# Designing a minibinder against a 23S rRNA methyltransferase

We start with a helical minibinder of 85 residues, set against the 23S rRNA (guanosine2251-2'-O)-methyltransferase from Cellvibrionaceae. All the structures and binding outcomes we will see come from computation, and none has been measured.

The target sequence, possibly one domain of the protein: MTPSGNQGDSQAYLNKKAVFAKVLTIYGRKPVLEALEQEGISPFRLHLADSNKSAGIIDDVTRLAKAKGAEVLYHSRAALSRISKNSKQDQGVALDIQCQGFTTFAEFEQNLPTHFDLIAADAVTNPQNLGMIIRSVCASPCTALLLPNQGCARLDALVIKASAGTLFKANIIRCDDLNDAIVQLKKHNAQAFALTGGGEHNLQNLPLDGRNVYVVGNETHGVSPAIIKSCQHKLGIPMANAVESLNVSIAASLVAFHRLYR

The starting binder: SELEKLKKVAKRIAKKYGLSDEEEDKLTRILAAYDGLEEEDEDISKKYKNLTSYQLPMEIAKEFGLMNIDLEDFWNFLFGEISKQ

The binder lays its fifth helix across the target. Its L71 rests against target Y13, K16, K17 and F20, its W75 against F20, H47 and I83, and its F79 against R82 and I83. From a loop, binder Y54 reaches target F20, V23 and F44 and hydrogen bonds to R45 and D96. Binder Y34 hydrogen bonds to the backbone of target R82, while binder D35 and E72 form salt bridges with target R82 and R45, respectively.

Each trial places mutations in the best binder so far, which we call the parent.

1. D35S/M58E is predicted to be severely damaging. The variant has no reliable placement on the target, so we must reason from the parent. There, binder D35 pairs with target R82, and binder M58 lies against target K17 and F20. Serine gives up the charge pair and glutamate brings a charge to an aromatic surface, and either could be costly. We keep the starting design.

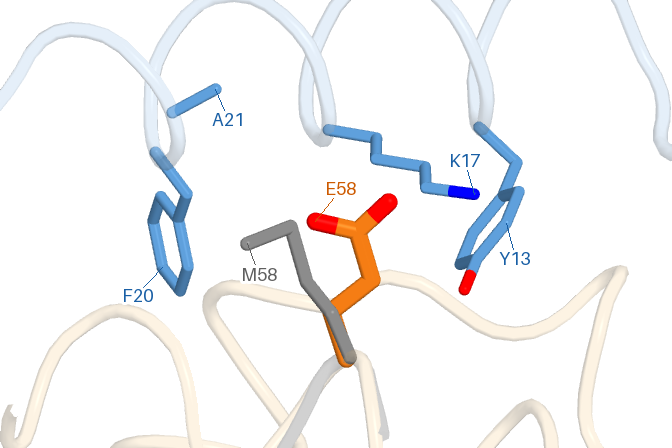
M58E, overlaid on the parent's pose near target Y13, K17, F20 and A21, with the old side chain gray, the new one orange and target residues blue. Only one of the repeated predictions is pictured each time, with dashes for its possible hydrogen bonds; the description keeps to bonds found in a majority of the models.

2. M58I/M67K/E72D is superior by the score. Binder I58 keeps the methionine's contacts with target K17 and F20, while K67 trades contact with target G8 for a light brush with N6, Q7 and D9. Binder D72 retains the salt bridge to target R45 and adds one to K16. An acid shared between two basic groups is a plausible source of the gain, although no mutation is tested alone. All three go forward as the new parent.

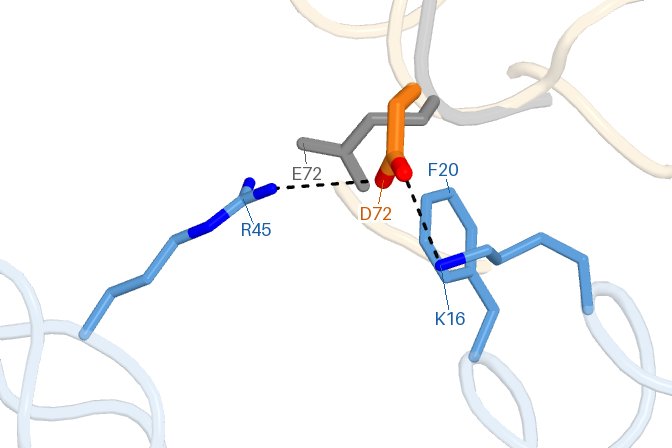
E72D beside target K16, F20 and R45.

3. L6I/D35E/L71E is far inferior by the score. No trustworthy pose emerges. Binder L6 has no steady contact to lose, and E35 keeps the charge that pairs with target R82, though on a longer arm. The likeliest culprit is L71E, which puts a carboxylate where leucine fits among target Y13, F20 and the stems of K16 and K17. The parent stays.

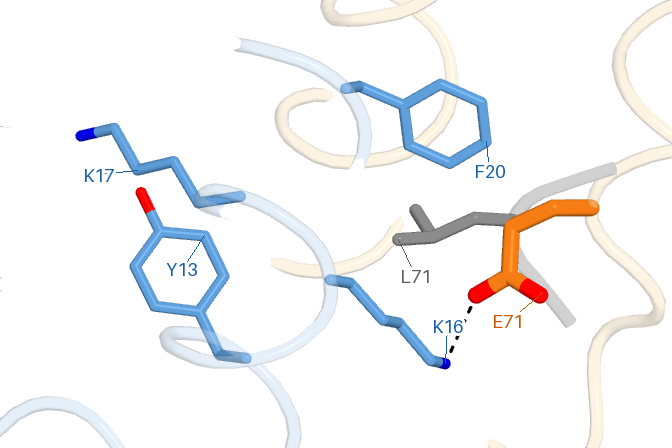
L71E among target Y13, K16, K17 and F20.

4. S53A/S83N is predicted to be tolerated, scoring about level with the parent. Binder A53 rests on target I83, which the serine only grazes. Binder N83 gives up faint contacts with target S76 and A79, and binder I58 loses touch with target F20. These look like small exchanges at the rim, and neither mutation is kept.

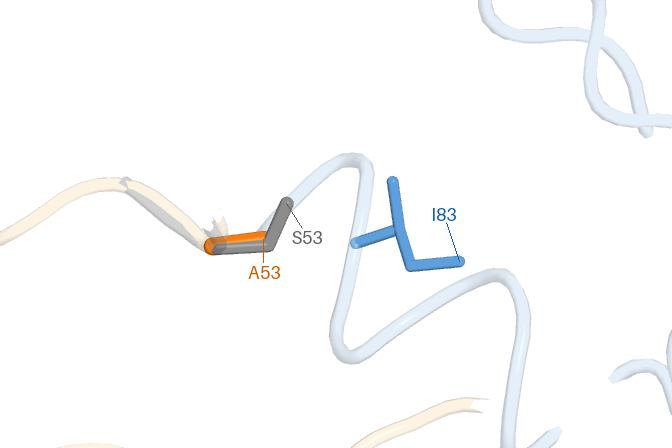
S53A next to target I83.

5. K67Y/L71D is predicted to be very damaging. The model cannot place this binder with confidence. Binder K67 has only glancing contacts in the parent, whereas L71 is well enclosed. Aspartate is short, charged and poor at forming helices, so we may infer that the nearby target lysines cannot make up for the missing leucine. Both mutations are dropped.

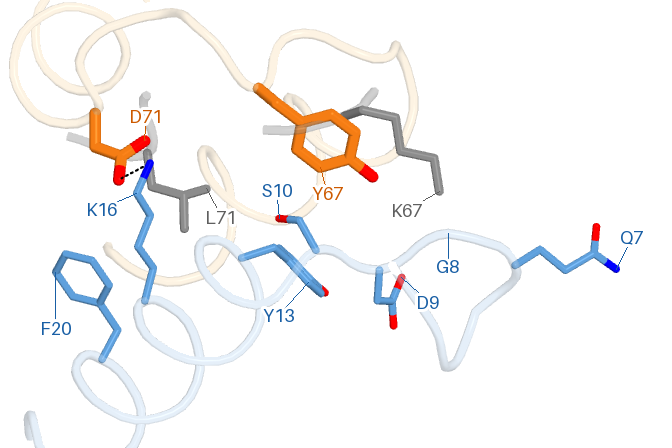
L71D and K67Y with target Q7, G8, D9, S10, Y13, K16 and F20.

6. I69Y/F79W falls far below the parent by the score. Binder Y69 now leans on target Y13 and hydrogen bonds to it, where isoleucine hardly reaches. W79 keeps target R82 but loses I83. Elsewhere, binder E2 gains a salt bridge to target R82, while binder P57 leaves target F20 and binder N68 loses contact with D9 and the S10 backbone. The larger rings may shift the fit, but the contacts do not explain so large a drop. We keep the parent.

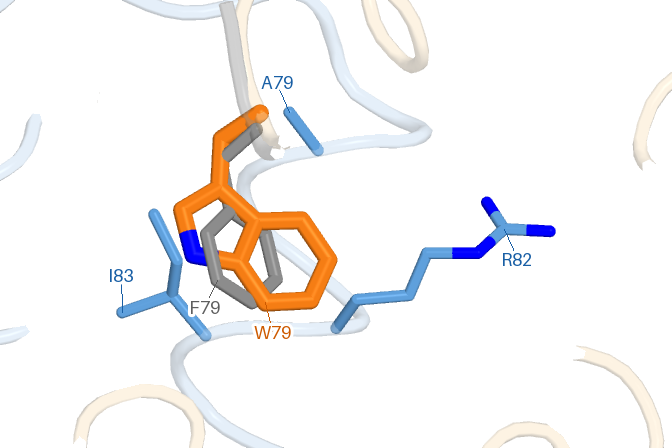
F79W beside target A79, R82 and I83.

7. With D35G/N50D/P57A, the prediction is again severe damage. No dependable pose is available. Binder G35 cannot pair with target R82 and may loosen its own helix, and A57 lacks the proline ring that meets target F20. N50D adds a charge where the parent only skims target K85 and Q150. We cannot apportion the blame, and none is retained.

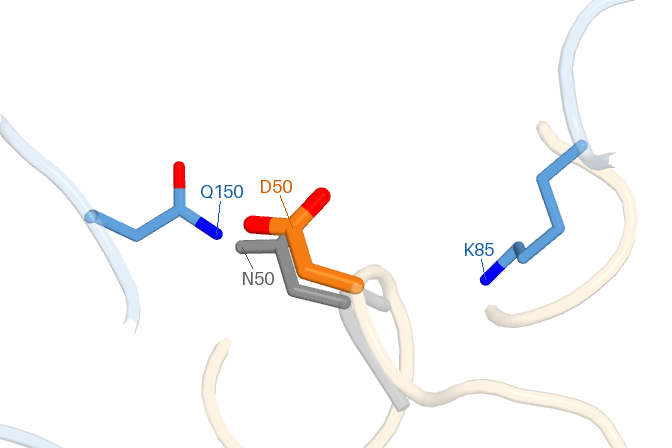
N50D, overlaid on the parent's pose near target K85 and Q150.

8. Y34W/L71W/W75I is greatly inferior by the score. The binder finds no convincing position. These residues all remain largely hydrophobic, but their shapes change. Binder W34 lacks the tyrosine hydroxyl, W71 may crowd the space beside target Y13 and F20, and I75 is probably too small to span target F20, H47, H75 and I83. Hydrophobicity alone seems insufficient, and the parent stands.

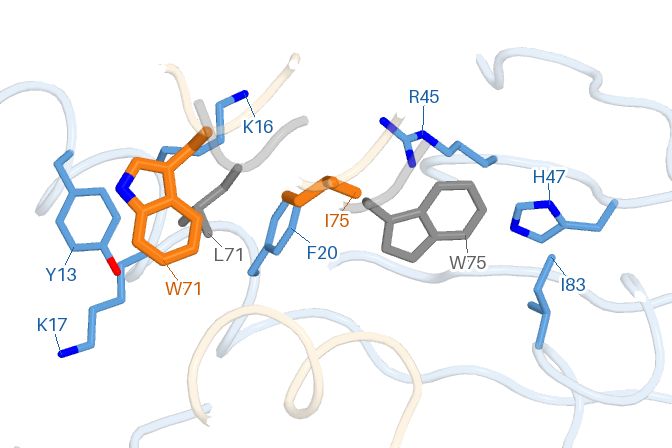
W75I and L71W, overlaid on the parent's pose among target Y13, K16, K17, F20, R45, H47 and I83.

9. K49L/Y54H/F79W is predicted to be tolerated, with essentially no change. Binder L49 keeps its hydrogen bond to target K85, which uses the binder's backbone. H54 holds on to target F20 and the hydrogen bond to D96, but gives up V23, F44 and R45. W79 touches both target R82 and I83 this time, so the loss in trial 6 probably reflects I69Y or that particular pairing. With no gain, the parent remains.

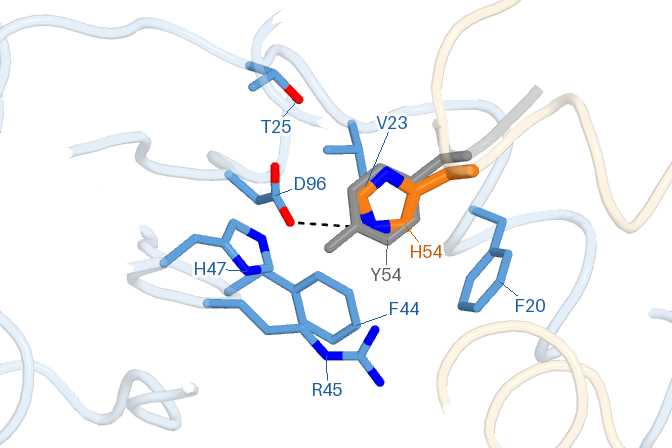
Y54H among target F20, V23, T25, F44, R45, H47 and D96.

10. L71P/S83D is inferior by the score. Binder P71 still meets target Y13, K16 and F20 but loses K17, while D83 only brushes target H75 and S76. Binder D70 gains a salt bridge to target K16, and binder I58 slips off target F20. Proline preserves some nonpolar contact, which may be why this variant fares less badly than those with an acid here. Neither mutation goes forward.

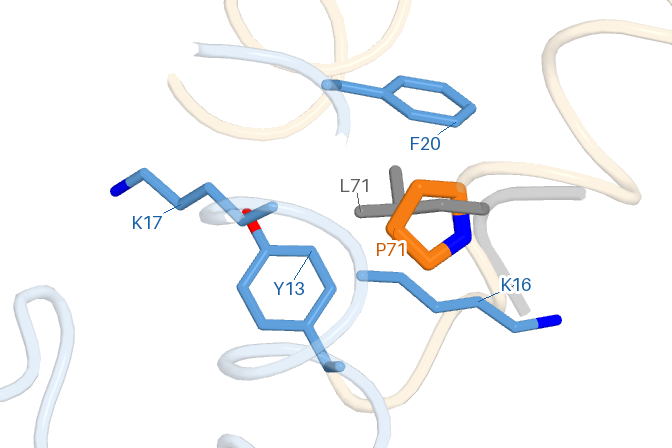
L71P with target Y13, K16, K17 and F20.

11. Y54L/I69V/F79E is predicted to be highly damaging. Its placement is too uncertain to read. Leucine at binder position 54 cannot make the tyrosine's hydrogen bonds to target R45 and D96. E79 could in principle pair with target R82, but it removes the ring covering I83. I69V trims a residue that scarcely reaches target Y13 and seems the least likely cause. The parent is unchanged.

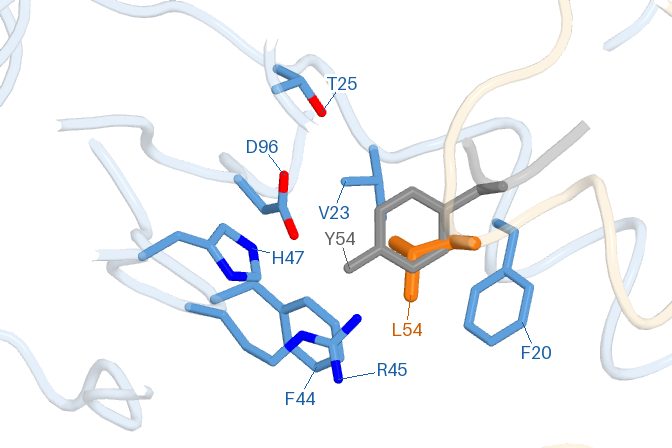
Y54L near target F20, V23, T25, F44, R45, H47 and D96.

12. By the score, Y34Q/N50H/Y54I is far inferior. Binder Q34 only grazes target R82 and K85, losing the tyrosine's hydrogen bonds, and H50 makes no lasting contact. I54 still touches target F20 and V23, but loses F44 and the bonds to R45 and D96. Binder L51 also loses its backbone bond to target K85. Weakening both tyrosine anchors together plausibly explains the result, and we discard the variant.

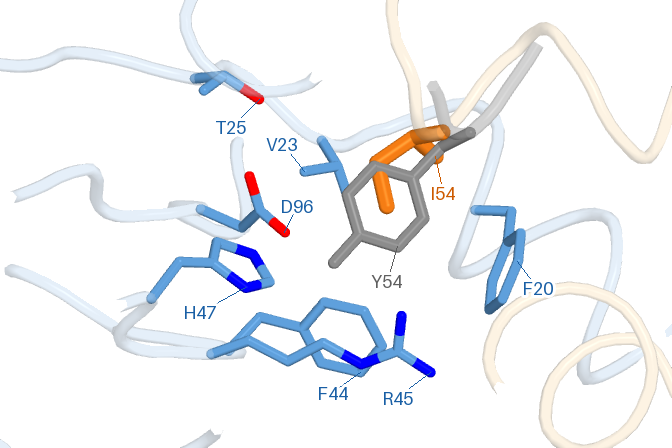
Y54I with target F20, V23, T25, F44, R45, H47 and D96.

13. Y34A/N68T/W75E is predicted to do heavy damage. We again lack a credible pose. In the parent, binder Y34 lies along target R82 and K85, N68 hydrogen bonds to target G8 and S10, and W75 covers target F20 and I83. Losing two large rings, one of them to an acid, probably matters most. None of these mutations is kept.

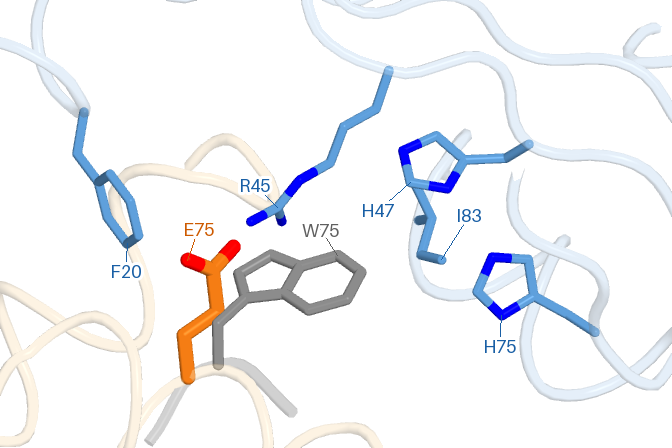
W75E, overlaid on the parent's pose near target F20, R45, H47, H75 and I83.

14. Y54R/W75T proves far inferior by the score. The model settles on no secure arrangement. Both original binder rings touch target F20, so this pair strips cover from the middle of the site. Threonine is much smaller than tryptophan, and arginine might be repelled by target R45 even with D96 nearby. We stay with the parent.

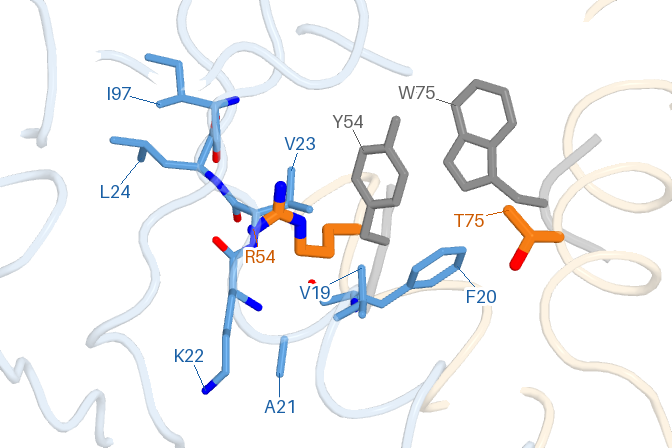
Y54R and W75T, overlaid on the parent's pose, with target V19, F20, A21, K22, V23, L24 and I97.

15. Y34L/D72S is predicted to be strongly damaging. Binder L34 keeps only a faint contact with target K85 and no longer holds R82. S72 hydrogen bonds to target K16, but both of the aspartate's salt bridges are gone, and binder P57 leaves target F20. Polar anchors weaken in two separate places, and either may account for the loss. The parent is retained.

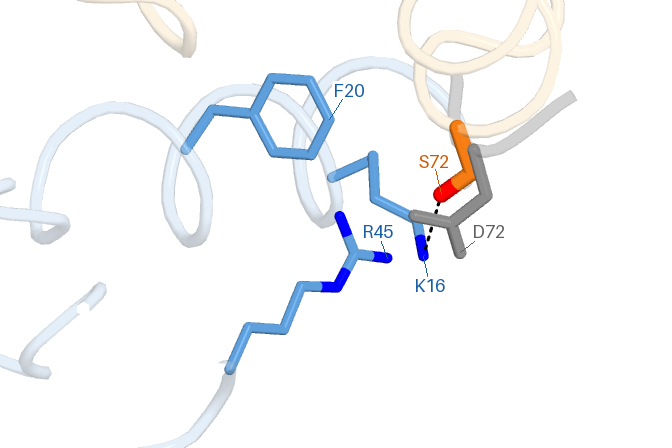
D72S beside target K16, F20 and R45.

16. N68P/I82F is predicted to be advantageous. Binder P68 gives up all the asparagine's contacts with target G8, D9 and S10, but neighbouring binder K67 now forms a salt bridge with target D9. F82 keeps contact with target R82 and extends to A79. Binder S83 gains a hydrogen bond to target S76, while binder L78 loses its backbone bond to R82 and P57 leaves F20. A stiffer loop, a broader ring or both may explain the gain. Both mutations are carried forward.

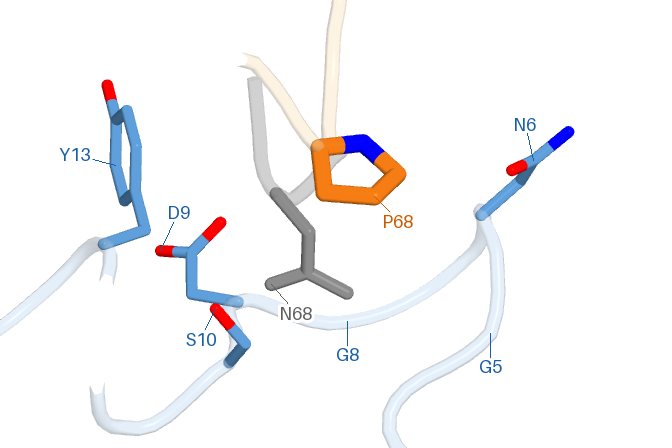
N68P near target G5, N6, G8, D9, S10 and Y13.

The best design overall comes from trial 16 and carries M58I/M67K/N68P/E72D/I82F. It is far superior to the start by the score, and its predicted interface is confident.

The final binder: SELEKLKKVAKRIAKKYGLSDEEEDKLTRILAAYDGLEEEDEDISKKYKNLTSYQLPIEIAKEFGLKPIDLDDFWNFLFGEFSKQ

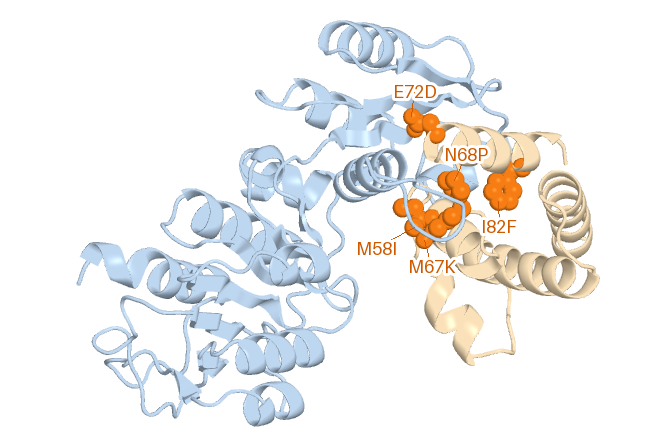
The whole final complex, with the target pale blue, the binder pale orange and side chains that differ from the start as orange spheres.

So what does this target want? Every trial changes several residues, so our answers are inferences. The predictions favor close nonpolar cover around target F20 and I83: leucine at binder position 71, tryptophan at 75, a hydrophobic residue such as isoleucine at 58, and an aromatic ring at 79. At binder position 54 they favor a ring that can also hydrogen bond to target D96, with tyrosine making the fuller set of contacts and histidine tolerated in one combination.

Around that core, they favor binder Y34 against target R82 and K85, D35 paired with R82, and D72 between target K16 and R45. Phenylalanine at binder position 82 and the K67–P68 loop belong to the best combination, while binder positions 49, 53 and 83 appear more forgiving.

The changes to avoid, by these predictions, are acids at binder positions 58, 71, 75 and 79, even with basic target residues close by, along with shrinking W75, enlarging L71 or trading either anchoring tyrosine for an aliphatic side chain.